# Designing a minibinder against a PadR family regulator

An arginine on a short strand, just past a glycine-proline-histidine loop, marked this site on the PadR family transcriptional regulator from Saccharomonospora viridis. Tyrosines and other basic residues made up much of the surface around it.

Target sequence: METSQLLKGVLDLAVLAVLRHEDGYGYDVVRRLRKAGLDEVGDASVYGTLRRLYKAGLLTTYVVASEEGPHRKYYSLNELGRARFVESAKTWRGFAATMERLLGEEL

Starting binder, 64 residues: GEEERKAKLRRILVELSRIFDALERAIELTEEAGSDAGAKRIIETLFNMQSAVYKTQDEVSAML

A model of the two together, with the target as the first chain:
Amino acid sequence: METSQLLKGVLDLAVLAVLRHEDGYGYDVVRRLRKAGLDEVGDASVYGTLRRLYKAGLLTTYVVASEEGPHRKYYSLNELGRARFVESAKTWRGFAATMERLLGEEL
Amino acid sequence: GEEERKAKLRRILVELSRIFDALERAIELTEEAGSDAGAKRIIETLFNMQSAVYKTQDEVSAML
Repeated sequence: METSQLLKGVLDLAVLAVLRHEDGYGYDVVRRLRKAGLDEVGDASVYGTLRRLYKAGLLTTYVVASEEGPHRKYYSLNELGRARFVESAKTWRGFAATMERLLGEEL
Repeated sequence: GEEERKAKLRRILVELSRIFDALERAIELTEEAGSDAGAKRIIETLFNMQSAVYKTQDEVSAML
């Protein structure tokens, strides 16, 4: 089972985790996920996740425009997005701890 | 010269931003038209195009 298939269950959390550290535009988020080791994540999956989280009221957006560079749509966690990150991270850690217990006996 | 070359590259970045905005409008229209499997496929294609636009802007910016 590829890492990207495991990620499909938790992609929302992964995107929230990236944005928790720093705001980002869509391709920037893709790069940061891949740098973290999730190199099989699809661009469209990340863009769709960002749009879904934005529509759910967990993100705000702003445009950075420059005379000499491209303008880009940045995503930022709002307070609800930060709360969602904390809750989702706690759920993931409980799940991961359970999985580690199940796997540790047979490895 | 060098300033003329950089001015052309900056114009390319502006045009790429306009393409991104058009893709955003196309995504919105597709969502309004429906939510079936065909609409979802079109939206995925449009998202990939948006990502390619930003990637290309990075490459052009690196030439400045």

All structures and binding outcomes described here were computed, and none came from experiment.

At the start, that arginine, target R72, met Y54 and D58 on the binder's second helix, while F47 on the same helix lay against target A44, Y47, G48 and R51. The binder's first helix ran from the target's P70 loop to its basic residues K73, R51 and K55. Each design was made from the best one so far, the incumbent, and compared with it.

## 1. E28K and Y54R

Against the target, the E28K and Y54R variant was predicted to perform far worse than the incumbent. Binder Y54 had rested against target Y25, Y27 and R72 and hydrogen-bonded to the K73 backbone, whereas E28, on the first helix, only grazed target R51. The variant had no reliable pose. Adding positive charge opposite a basic surface was a plausible cause.

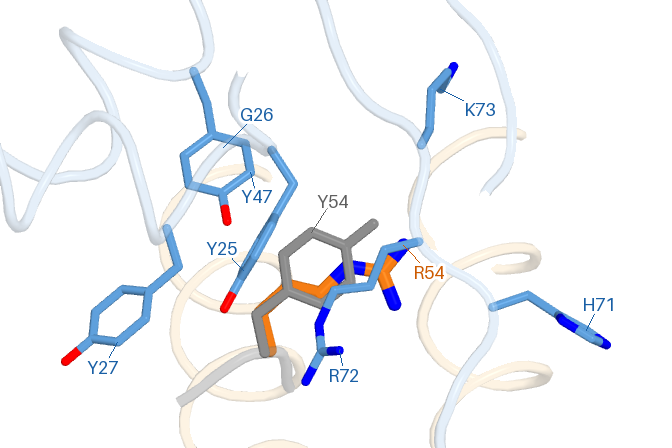
Y54R, with the old side chain in gray, the new one in orange, and target residues including Y25, Y27, R72 and K73 in blue. Throughout, dashed lines are the polar contacts of just the one model drawn; only those that persist from model to model count as bonds in the text.

## 2. Q57F

When introduced into the starting binder, Q57F greatly impaired predicted binding. Binder Q57, on the second helix, had leaned on target P70. Aromatic rings often sit well on proline, but this design could not be placed with confidence, and the contacts did not reveal why.

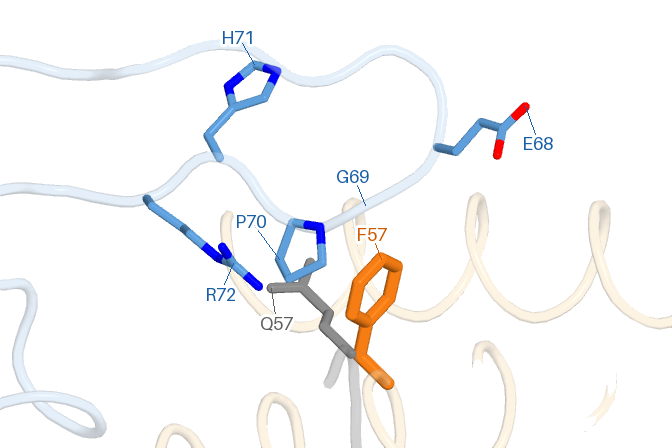
Q57F beside target G69, P70, H71 and R72.

## 3. F47Y and S51R

Applied together, F47Y and S51R were predicted to be highly detrimental to binding. Binder F47 had covered the target helix from A44 to R51, and binder S51 had hydrogen-bonded to target D43. No dependable complex emerged. Either the added hydroxyl or the much longer arginine may have crowded a close fit between helices.

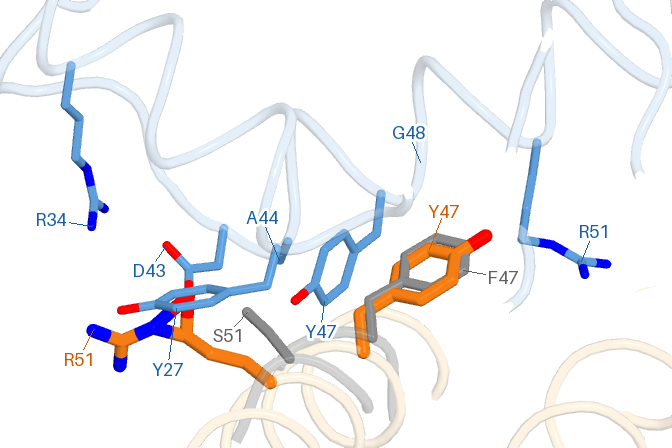
F47Y and S51R with target D43, A44, Y47, G48 and R51.

## 4. Y54F and D58N

Relative to the incumbent, the Y54F and D58N design was expected to bind far worse. One mutation removed the hydroxyl of binder Y54. The other neutralized D58, which had formed salt bridges with target R31 and R72 and a hydrogen bond with Y25. The pose became uncertain despite little change in shape, suggesting that polar chemistry mattered here.

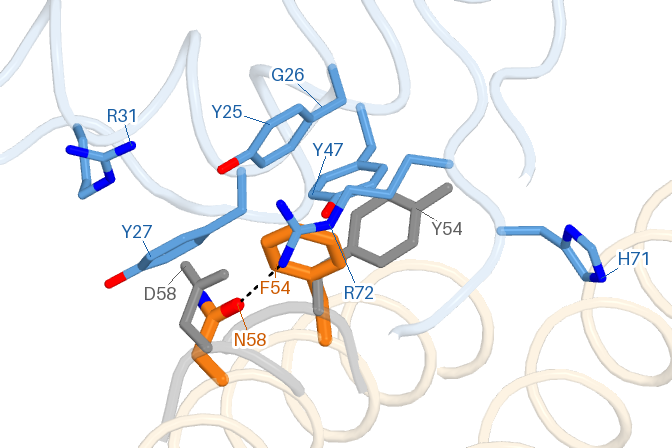
Y54F and D58N among target Y25, Y27, R31 and R72.

## 5. E28L and E44Q

Put simply, E28L and E44Q left the modelled binder sticking about as tightly as before. Binder L28 brushed target R51, as the glutamate had, and Q44 on the second helix made fuller contact with target A44. Neither acid appeared essential, and the mutations were not kept.

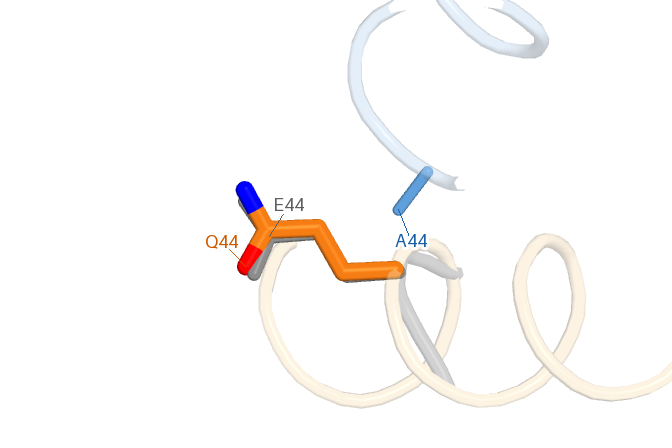
E44Q next to target A44.

## 6. Y54W and S61G

The Y54W and S61G variant performed far worse than the incumbent in the prediction, which gave no trustworthy pose. Tryptophan may have been too bulky for the space binder Y54 occupied among target Y25, Y27 and R72. Binder S61 had scarcely reached target P70, but glycine could also have loosened the end of the second helix.

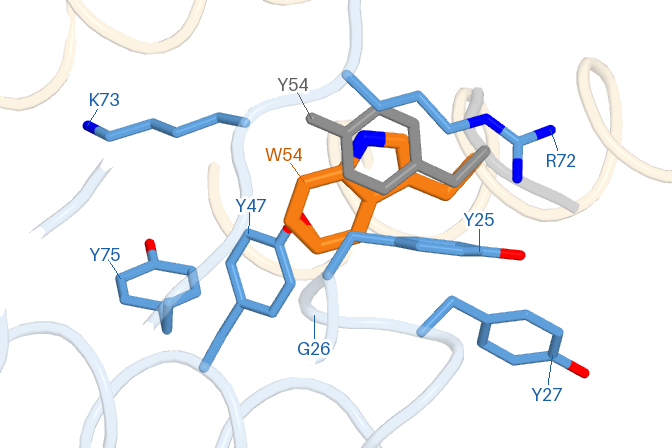
Y54W surrounded by target Y25, Y27, Y47, R72 and K73.

## 7. E28D

Introduced alone, E28D had no clear effect on predicted binding. Binder D28 formed a salt bridge with target R51, which the glutamate had hardly touched. That arginine already had partners in binder E24 and E31, so another acid perhaps added little. The starting design remained the incumbent.

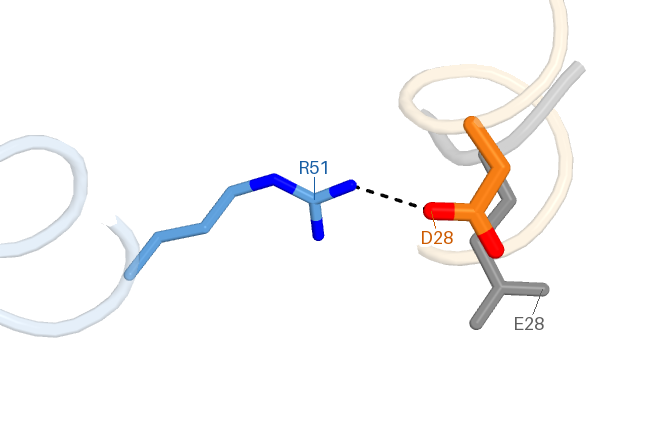
E28D opposite target R51.

## 8. E24D and I27V

Applied to this binder, E24D and I27V were predicted to be beneficial, and both were carried forward. Each shortened a side chain on the first helix. Binder E24 had bridged to target R51 and K73, whereas D24 paired with K73 alone. V27 still lay against target R51, and binder E31 gained packing there. Smaller residues may have let the helix settle better, though neither mutation was tested separately.

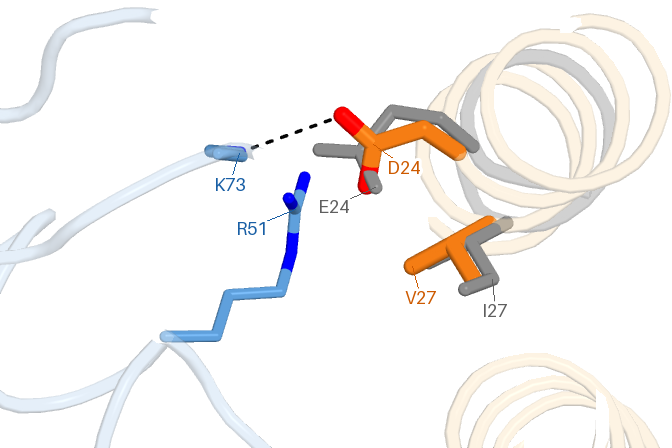
E24D and I27V with target R51 and K73.

## 9. Y54F

Relative to the new incumbent, Y54F was expected to bind far worse. The ring still contacted target Y25, Y27 and R72, and now Y47 too, but the hydrogen bond to the target K73 backbone vanished. So did those from binder N48 to target A44 and from binder Q57 to target R72. With only a hydroxyl removed, the result suggested that packing could not replace a polar group at position 54.

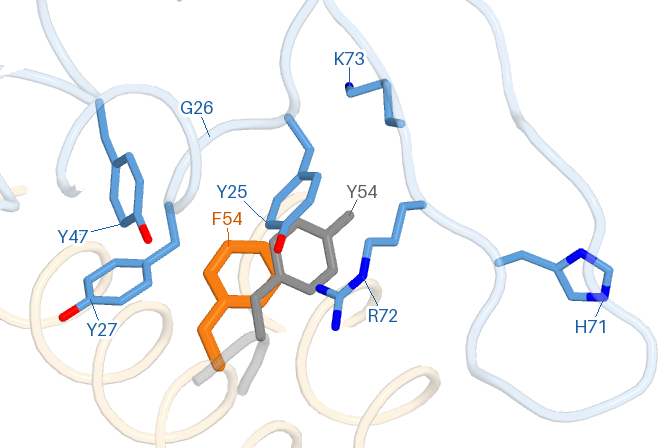
Y54F amid target Y25, Y27, Y47, R72 and K73.

## 10. L13K and Y54L

Together, L13K and Y54L made the modelled binder stick much less tightly. Binder L13, on the first helix, had touched target P70, and lysine put a charge on that nonpolar contact. Leucine at 54 offered no side-chain hydrogen bond. Either could have hurt, and there was no reliable pose to inspect.

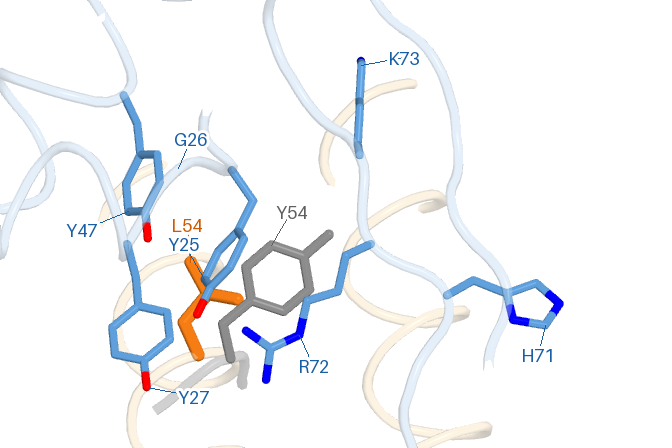
Y54L near target Y25, Y27, R72 and K73.

## 11. Q50N

Against the target, the Q50N variant was predicted to perform far worse than the incumbent. Binder Q50, on the second helix, had lain against target Y47, which the shorter asparagine hardly reached. Hydrogen bonds to target R72 from binder Q57 and the Y54 backbone also disappeared. Since the amide was retained, side-chain reach was the likely issue.

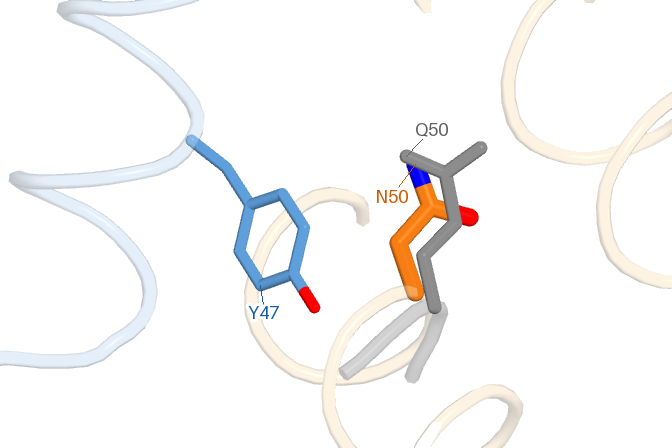
Q50N beside target Y47.

## 12. Q57F

When introduced into the binder carrying D24 and V27, Q57F improved predicted binding and was kept. Binder F57 exchanged a hydrogen bond to target R72 for packing across P70, H71 and R72. Binder D58 gained packing on target Y25, while Y54 lost its contact with target Y27 and its backbone bond to R72. Broader coverage of the loop presumably outweighed those losses. The same mutation had fared very badly in design 2, so its value depended on the rest of the binder.

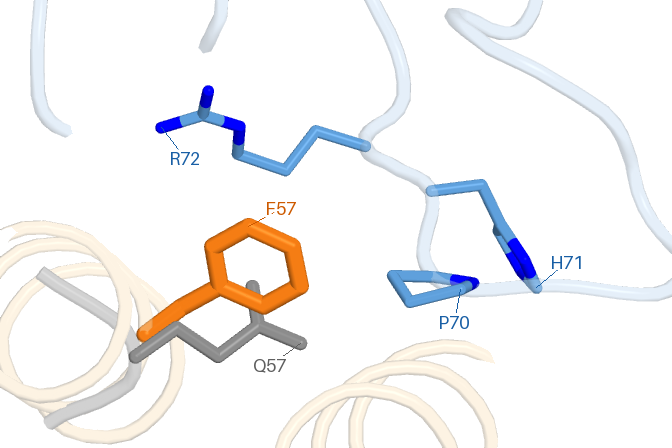
Q57F alongside target P70, H71 and R72.

## 13. F20Y

Applied to this binder, F20Y was predicted to be roughly neutral and was not adopted. On the first helix, F20 had touched target Y47 and K73, while the tyrosine kept only K73. This particular contact with target Y47 therefore seemed dispensable.

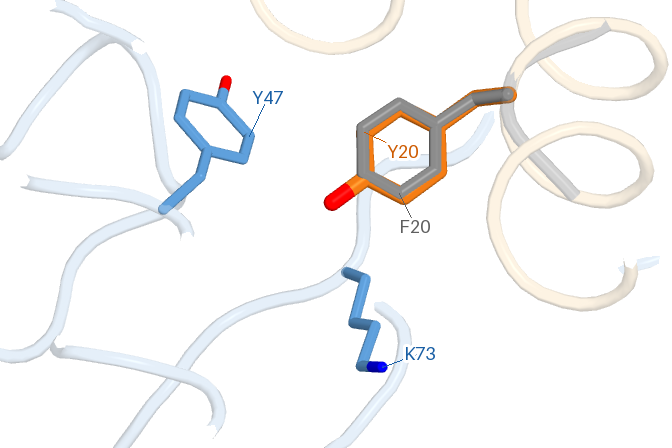
F20Y with target Y47 and K73.

## 14. V14N and F57R

Relative to the incumbent, the V14N and F57R design was expected to bind far worse. Both positions had faced the target loop, with V14 on the binder's first helix touching G69 and P70, and F57 covering P70 through R72. No convincing pose remained. An arginine at 57 might have repelled target R72, but its effect could not be separated from that of V14N.

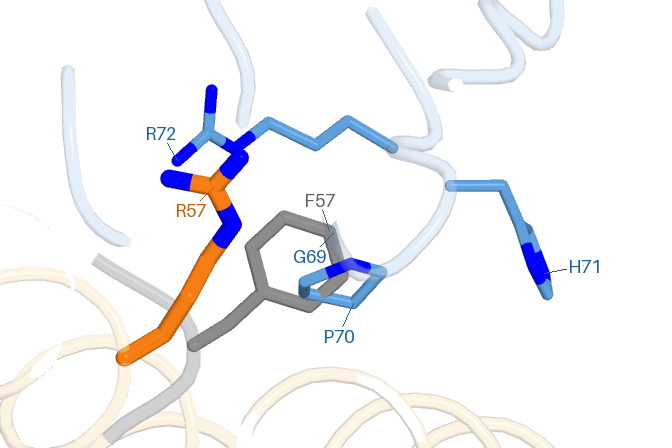
F57R near target G69, P70, H71 and R72.

## 15. V14T

V14T alone made the binder stick much less tightly in the prediction. Threonine has nearly the shape of valine, but it put a hydroxyl on a side chain that had met target G69 and P70. The binder's placement became uncertain, and the old contacts did not account for so large an effect.

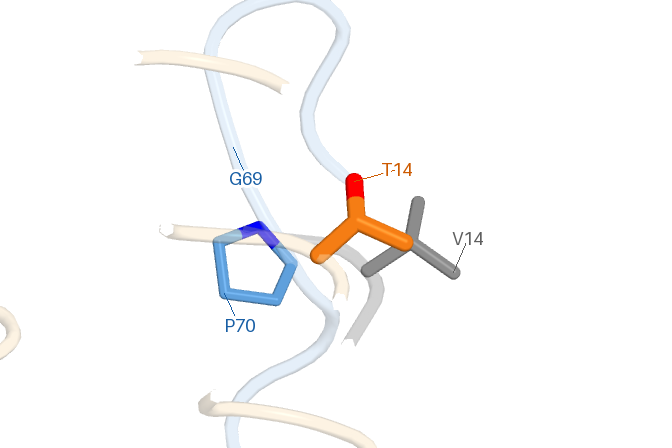
V14T next to target G69 and P70.

## 16. V14N and Y54D

Against the target, the V14N and Y54D variant was predicted to perform better than the incumbent, and replaced it. Binder N14 kept target P70 but lost G69. D54 gave up the tyrosine's contacts with target Y25 and K73, instead forming a salt bridge with R72 and hydrogen bonds to target Y47 and the Y27 backbone. It also lay against Y27, and its own backbone bonded to R72. Nearby, binder K55 gained a salt bridge with target D43, while F57 slipped off target H71.

A carboxylate suits a spot lined with hydrogen-bond donors and an arginine, which plausibly explained the gain, although neither mutation was isolated. The contacts left unclear why position 14 accepted asparagine here after threonine had fared so poorly.

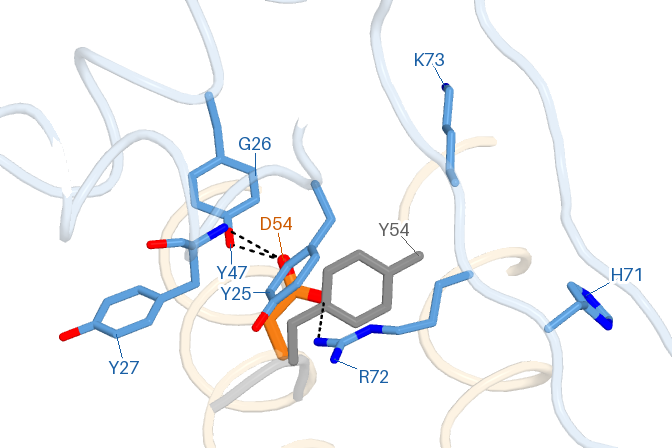
Y54D among target Y25, Y27, Y47, R72 and K73.

## 17. D54S and K55Q

When introduced together, D54S and K55Q impaired predicted binding. Binder S54 hydrogen-bonded to target R72 but lost the salt bridge and the bonds to target Y27 and Y47. Binder Q55 gained a hydrogen bond to target Y27 while giving up the pairing with D43. Neutral groups apparently did not make up for the charged ones, though each mutation's share was unknown.

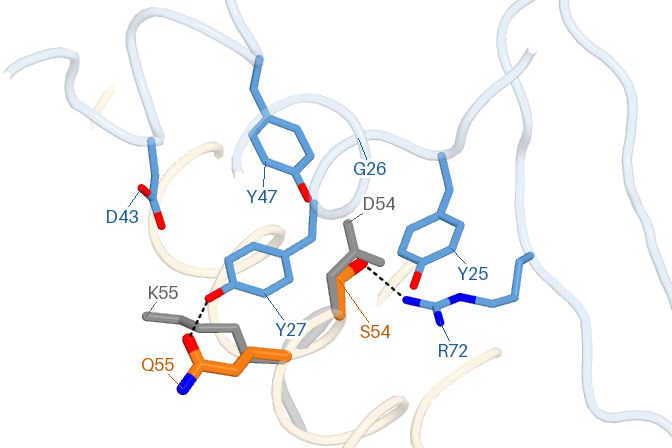
D54S and K55Q with target Y27, D43, Y47 and R72.

## 18. N48I and D54N

Applied to the incumbent, N48I and D54N were predicted to be detrimental to binding. On the second helix, I48 merely touched target A44, whose backbone N48 had hydrogen-bonded. Binder N54 kept the bond to target Y47 but lost the R72 salt bridge and the Y27 backbone bond, and binder K55 parted from target D43. This was consistent with a role for the charge of D54, although N48I may have contributed.

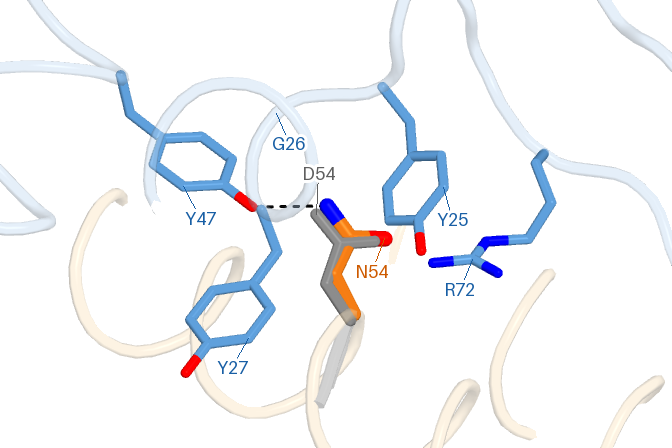
D54N beside target Y25, Y27, Y47 and R72.

## What this target wanted from a binder

The best overall was design 16, carrying V14N, E24D, I27V, Y54D and Q57F. It was predicted to bind far better than the start, with a confidently modelled interface.

Final sequence: GEEERKAKLRRILNELSRIFDALDRAVELTEEAGSDAGAKRIIETLFNMQSAVDKTFDEVSAML

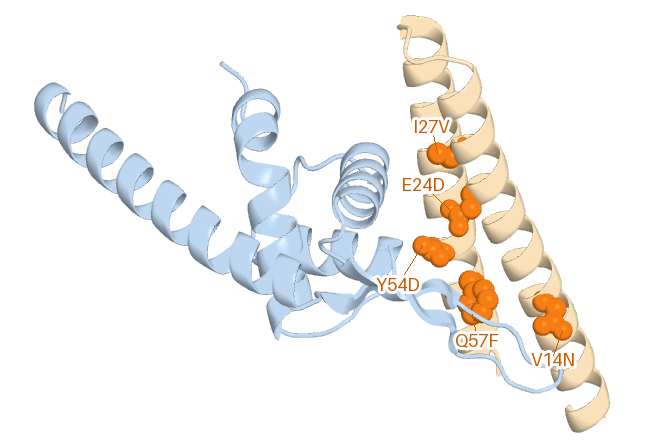
The final complex, with the target in pale blue, the binder in pale orange, and side chains that differ from the start as orange spheres.

The predictions favored acids facing the target's basic residues: binder D54 at R72, D58 at R31 and R72, D24 at K73, and E31 at target R51 and K55. Binder K55 supplied the opposite charge for target D43. Position 54 appeared to need a well-placed polar group, with tyrosine serviceable and aspartate present in the best design.

For packing, they favored phenylalanine at 57 against target P70 and R72, once D24 and V27 were present, and a glutamine at 50 long enough to reach target Y47. Binder F47 and V27 covered the target helix bearing R51, and L13 and N14 met target P70. Small polar residues added hydrogen bonds, with binder S17 and D21 reaching target H71, N48 reaching A44, and S51 reaching D43, though none of these was varied alone.

The predictions argued most directly against phenylalanine at 54, a shorter amide at 50 and threonine at 14. Designs adding arginine or lysine also fared badly, always alongside another mutation, and an extra salt bridge from position 28 brought no evident benefit.